A nanobody against a DUF4160 protein

The surface this nanobody covers is a patch of loops and neighbouring helices on a DUF4160 domain-containing protein from Sulfobacillus thermosulfidooxidans. All structures and shifts in binding described here come from computation, and none has been checked by experiment.

Target sequence: MPKIAEWGRIRIYMYYPPKEHPPCHIHIKGIGCEVSVDFLGNILKGISICFSTSEWKNVMNWINNHQKELQENCTRAQNHRNLNSIPYP

Starting nanobody: DVQLVESGGGLVQAGGSLGLSCAASGTTISRARMGWYRQAPGKQREMVATSEGYGVTFYADSAKGRFTISRDNAKNTVYLQMNSLKPEDTAVYYCNYQYGLRPYGADSYWGQGTQVTVSS

Here is the predicted structure of the unmutated complex.
Amino acid sequence: MPKIAEWGRIRIYMYYPPKEHPPCHIHIKGIGCEVSVDFLGNILKGISICFSTSEWKNVMNWINNHQKELQENCTRAQNHRNLNSIPYP
Amino acid sequence: DVQLVESGGGLVQAGGSLGLSCAASGTTISRARMGWYRQAPGKQREMVATSEGYGVTFYADSAKGRFTISRDNAKNTVYLQMNSLKPEDTAVYYCNYQYGLRPYGADSYWGQGTQVTVSS
């Protein structure tokens, strides 16, 4: 399960896709928390209140700042290639 | 004053092909998620194909291998090429624009739709 970013208690993962073709998405993990979101910030599974308001804002800003890198990783995942780490912030 | 205008719909025989266009005005489609959706009478609107702002595409199972979404950012237009059409593809086809980050003001706009009718 490839980790593509981390900071503080936040760990961000992008899984290799199943046969189904969901929108590109990531998993945001913390202590006892997991939320999956697409690259527009739509929550696919979980609830964001598991994270603090500031943690969630930082994740959303990070997604916005790294749209190109996230979509490149989604393409790489679709082709079963190694994923690139994406820096914080 | 964002507008999406679909065109290219019409009547076509089963097995035929049809190309749809969606011209956007009042915004740029660059970096936006663009999509084609369809709705048959008495059914819910369903996704057919989407194109993410940096080029990743997805297709409904019913469209895979037959339909191709593409875009021309210079013309501010998104396309749906539909091949090997079947009567069950009959629907009003809608263009969708999504931009911005939820929950803080994501924009979503729909076109008026274009009718596609596939006869046997």

Numbering runs sequentially along each chain, without an antibody scheme, and residues belong to the nanobody unless assigned to the target. Each candidate is compared with the parent sequence, the best design so far, and its mutations are kept only if it is predicted to bind better.

1. Problem: In which direction does R33K move binding? Solution: Downward, by prediction. R33 in CDR1 forms a salt bridge with target D38 and rests against target L40, whereas the lysine variant cannot be placed reliably. Lysine keeps the charge but may not reproduce arginine's reach and geometry.

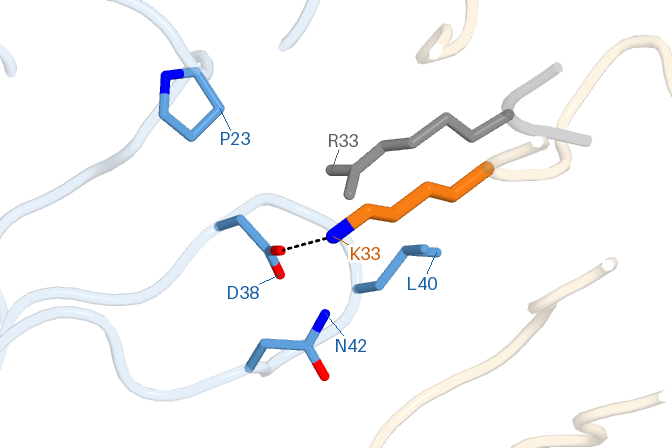
R33K beside target D38 and L40, with the old side chain gray, the new one orange and target residues blue. Dashes in these pictures mark polar contacts in a single prediction; the text goes by what most predictions agree on, which may be fewer bonds.

2. Problem: Is it true that G100T impairs recognition of the target? Solution: True, the model expects impairment. G100 in CDR3 only grazes target L40, and with threonine the pose becomes uncertain. So little contact explains little, though the loop may need glycine's flexibility.

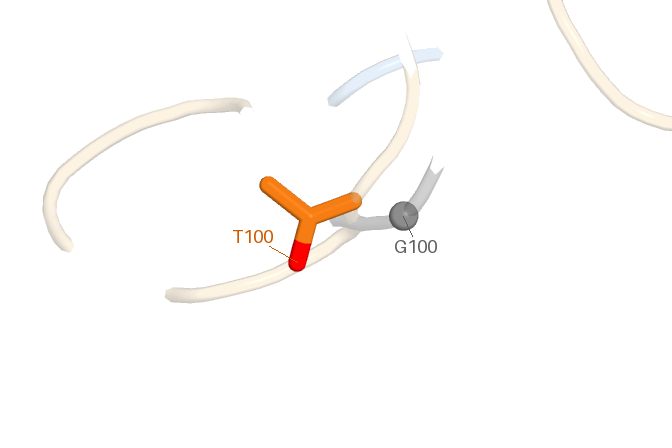
G100T, with no target residue near enough to draw.

3. Problem: Does binding survive L101D intact? Solution: No, it is predicted to weaken. L101 in CDR3 nestles among target L40, M60 and N64, while aspartate yields no dependable complex. A charge is probably costly in this largely greasy spot.

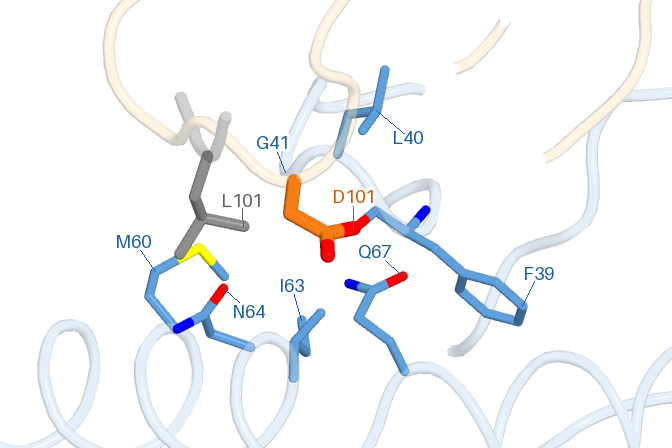
L101D laid onto the parent's pose, near target L40, M60 and N64.

4. Problem: Does F58Y leave binding increased, decreased or unchanged? Solution: Decreased, in the model. F58 in CDR2 lies against target P22, P23 and C24, and tyrosine leaves the binding mode unresolved. The added hydroxyl may lack room or a partner.

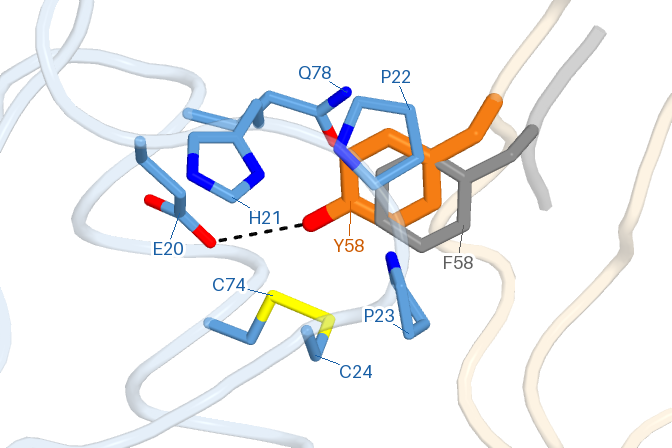
F58Y beside target P22, P23 and C24.

5. Problem: Which way does binding go with G53H? Solution: It is predicted to deteriorate. G53 in CDR2 just brushes target Q71, and the histidine variant finds no convincing position. A bulky imidazole may crowd this turn.

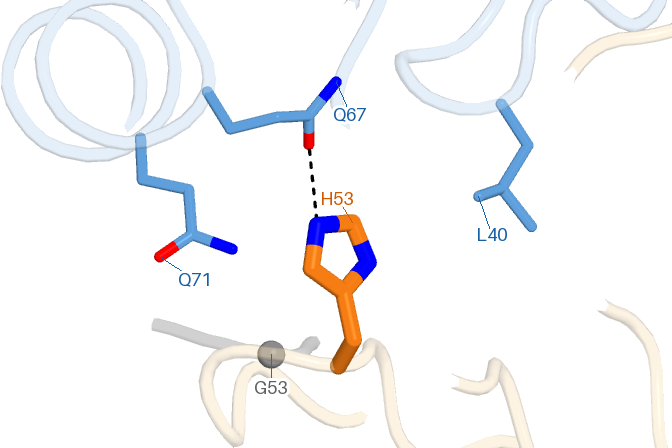
G53H near target L40, Q67 and Q71.

6. Problem: Would V56I impair recognition? Solution: Yes, according to the prediction. V56 in CDR2 touches target C24 and Q71, but isoleucine gives no trustworthy pose. Both are hydrophobic, so shape is the likelier issue.

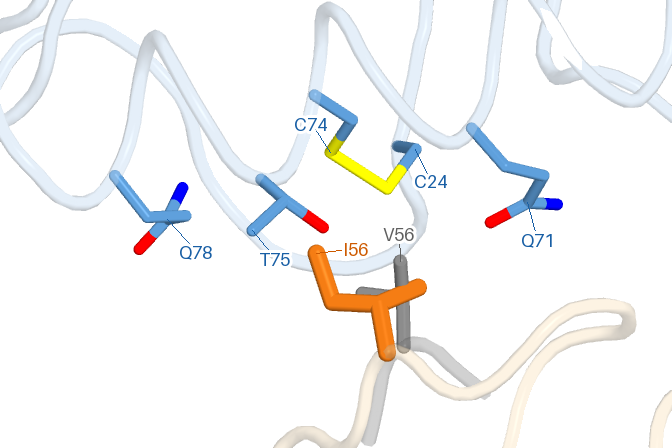
V56I among target C24, Q71, C74 and T75.

7. Problem: Does binding come through Y54R intact? Solution: No, computed binding weakens. Y54 in CDR2 lies along target Q67, K68 and Q71, with a backbone hydrogen bond to the last. The arginine variant cannot be docked with confidence, perhaps because a flat ring gives way to a positive charge near target K68.

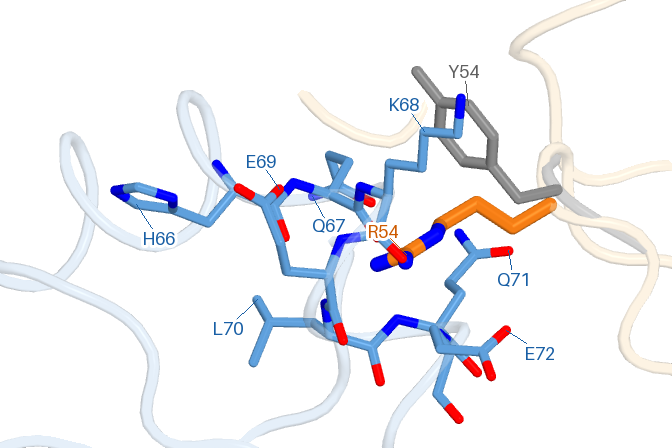
Y54R laid onto the parent's pose, near target Q67, K68 and Q71.

8. Problem: How should the effect of F58H be classified? Solution: As a predicted decrease. The phenyl ring's contacts with target P22, P23 and C24 give way to an uncertain pose. Histidine and tyrosine both add polarity, suggesting that this loop prefers a nonpolar ring.

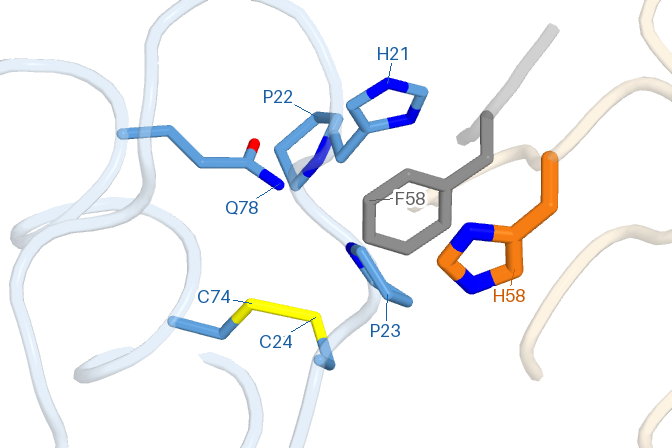
F58H beside target P22, P23 and C24.

9. Problem: In which direction does R33Q/E52Y/V56P/R102K move binding? Solution: Upward, by prediction, and this becomes the parent sequence. In CDR2, E52 scarcely meets target P23 and Q71, whereas Y52 presses against target C24 and Q71 and hydrogen-bonds to the target's C24 backbone. P56 trades target Q71 for C74, T75 and Q78 while keeping C24. Q33 gives up the salt bridge, evidently dispensable in this combination. K102 in CDR3 retains hydrogen bonds to target L40 and N42 but loses some packing. Elsewhere, G53 gains a backbone hydrogen bond to target Q71 and L101 reaches target G41 and I63, while Y54 leaves target Q67 and F58 leaves target P23. No single mutation can take the credit.

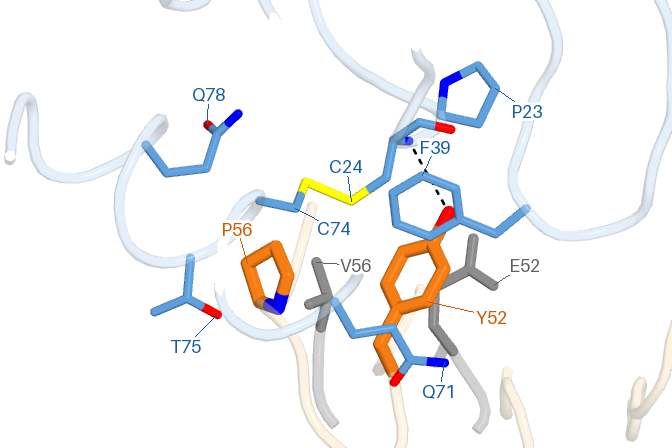
V56P and E52Y near target C24, Q71, C74, T75 and Q78.

10. Problem: Is it true that Y104F impairs recognition? Solution: Not true; predicted recognition stays about steady, and the parent sequence stands. Either ring at this CDR3 position covers target M60, N61 and N64. The hydrogen bond to target N61 disappears and F58 regains target P23, so the hydroxyl seems to matter little.

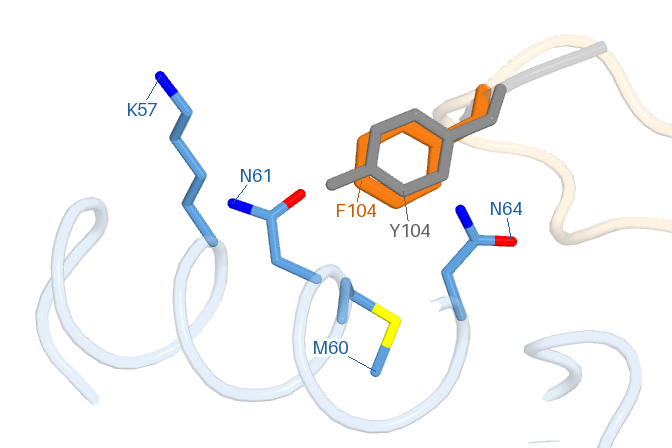
Y104F beside target M60, N61 and N64.

11. Problem: Does binding survive D107E intact? Solution: Yes, and it is predicted to improve, so E107 joins the parent sequence. Neither acid at this CDR3 position touches the target consistently, and hydrogen bonds from K102 to target N42 and Y104 to target N61 are lost. The contacts do not explain the gain.

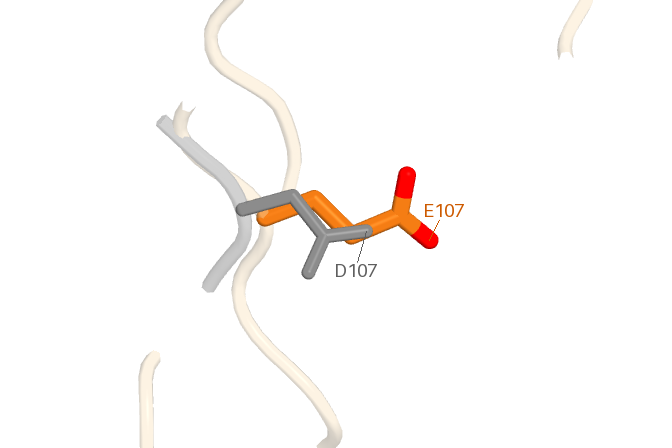
D107E, with no target residue within drawing range.

12. Problem: Is binding increased, decreased or unchanged by P56H/F58V/G100W/L101T? Solution: Sharply decreased, in the model. In the parent, P56 and F58 share target C24 and Q78, G100 skims target L40, and L101 sits between the target's L40 loop and M60 helix. The candidate has no reliable pose. Shrinking two hydrophobic side chains and adding bulk elsewhere could each hurt, but the effects cannot be separated.

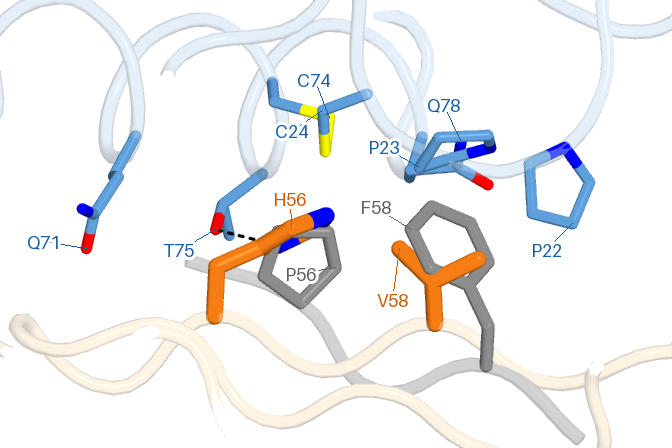
P56H and F58V near target P22, C24, C74 and Q78.

13. Problem: Which way does binding go with G53P? Solution: It is predicted to improve, and P53 enters the parent sequence. Glycine's backbone hydrogen bond to target Q71 is replaced by proline packing against that residue, and the K102 and Y104 hydrogen bonds return. Unlike histidine in the earlier parent, this compact ring may steady the turn without crowding it.

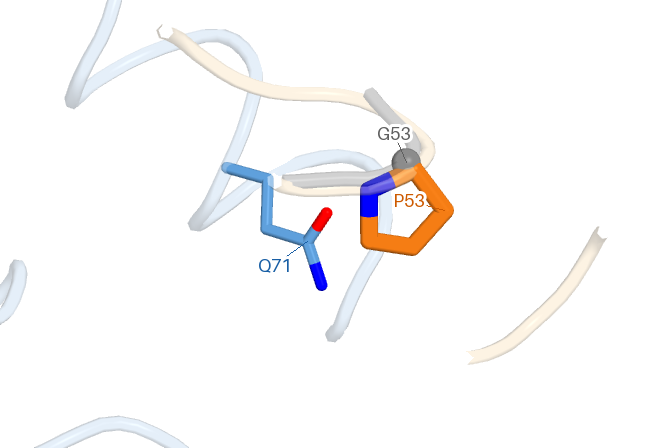
G53P beside target Q71.

14. Problem: Would P103G impair recognition? Solution: No, computed recognition holds roughly level, and P103 stays. This CDR3 proline touches target M60, while glycine makes no lasting contact. That contact appears to contribute little.

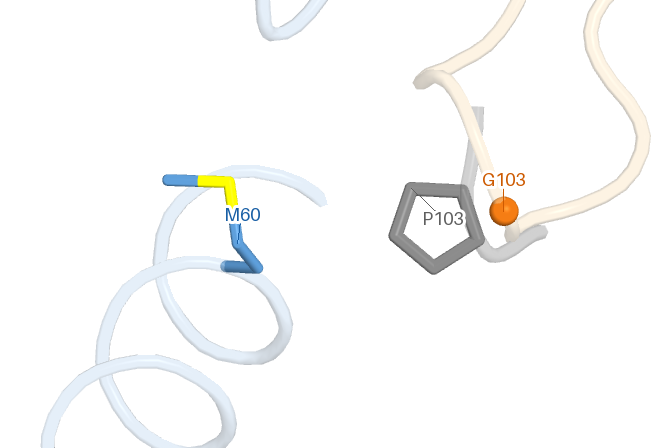
P103G beside target M60.

15. Problem: Does binding come through Y52W intact? Solution: No, it is expected to weaken. Tryptophan keeps target Q71 but turns to target F39 and L40, losing both packing and the hydrogen bond at target C24. The new hydrophobic contacts apparently fall short of compensating.

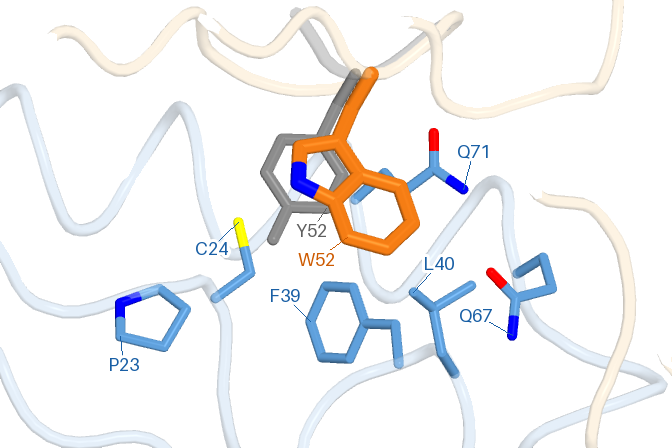
Y52W among target C24, F39, L40 and Q71.

16. Problem: How should the effect of Y54D/P56S/F58M/L101R be classified? Solution: As a large predicted decrease. The four parent residues span the site from target P22 to M60 and Q78, and their replacements leave no credible complex. Lost rings and a charge at position 101 are plausible causes, though none is isolated.

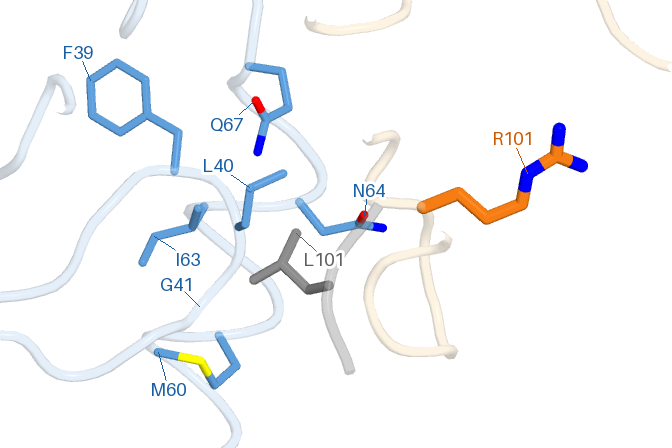
L101R laid onto the parent's pose, near target L40, M60 and I63.

17. Problem: In which direction does Y54R/P56L/F58G/Y99F move binding? Solution: Steeply downward, by prediction. Y54, P56 and F58 supply much of the CDR2 contact, whereas Y99 in CDR3 hardly meets target L40. The variant's placement is unresolved. Y54R is already unfavourable alone in the starting design, and removing the F58 ring probably adds to the loss.

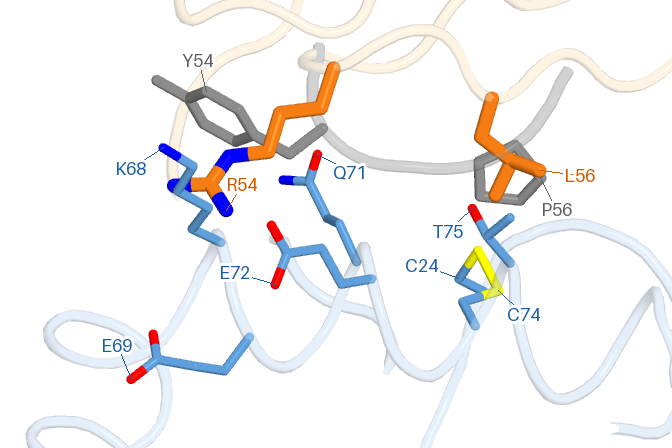
P56L and Y54R laid onto the parent's pose, near target C24, K68, Q71 and T75.

18. Problem: Is it true that Y52F impairs recognition? Solution: True, and the predicted loss is large. Phenylalanine still lies against target C24 and Q71 but cannot hydrogen-bond to the target backbone. Only the hydroxyl differs, so that bond is very likely important, consistent with tryptophan's weaker showing.

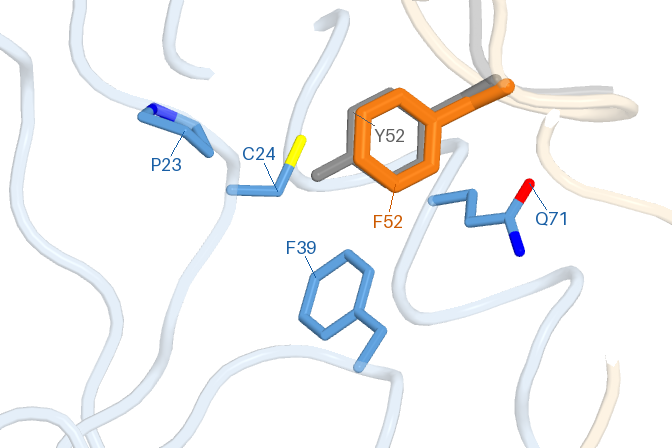
Y52F beside target C24 and Q71.

19. Problem: Does binding survive F58R intact? Solution: No, modelled binding weakens greatly. F58 rests on target P22, C24 and Q78, and with arginine no pose can be trusted. A flexible, charged chain presumably suits this proline-rich loop poorly.

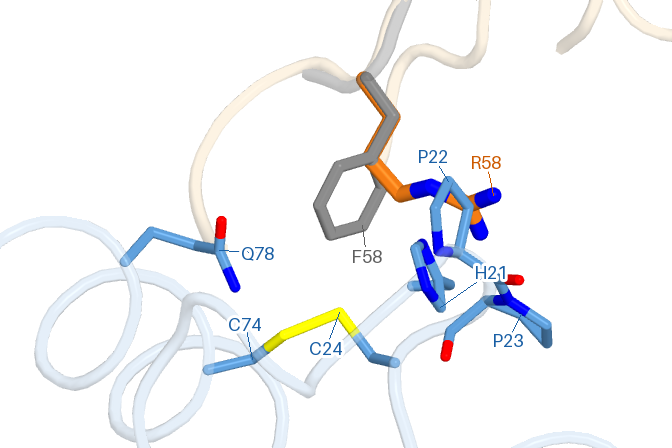
F58R laid onto the parent's pose, near target P22, C24 and Q78.

The best design overall is candidate 13, which carries R33Q/E52Y/G53P/V56P/R102K/D107E. It has a confidently modelled interface and is predicted to bind far better than the start.

Final nanobody: DVQLVESGGGLVQAGGSLGLSCAASGTTISRAQMGWYRQAPGKQREMVATSYPYGPTFYADSAKGRFTISRDNAKNTVYLQMNSLKPEDTAVYYCNYQYGLKPYGAESYWGQGTQVTVSS

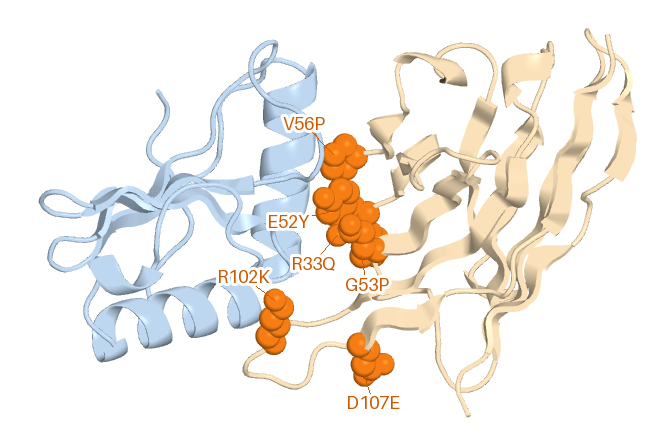
The final complex, with the target pale blue, the nanobody pale orange and the changed side chains as orange spheres.

Against this target, the predictions favor a CDR2 built from rings. Position 52 wants tyrosine, whose hydroxyl reaches the target's C24 backbone. Proline suits 53, against target Q71, and probably 56, against target C74, T75 and Q78, although P56 arrives only in combination. Y54 covers target K68 and Q71, and position 58 prefers phenylalanine against target P22 and C24.

In CDR3, they favor hydrophobic L101 between target L40 and M60, glycine at 100 and, for unclear reasons, glutamate at 107. An aromatic ring at 104 covers target M60, N61 and N64, with its hydroxyl optional, as is proline at 103. The predictions argue against charge at 54, 58 or 101, polar rings at 58, histidine at 53, larger side chains at 56, and losing the Y52 hydroxyl.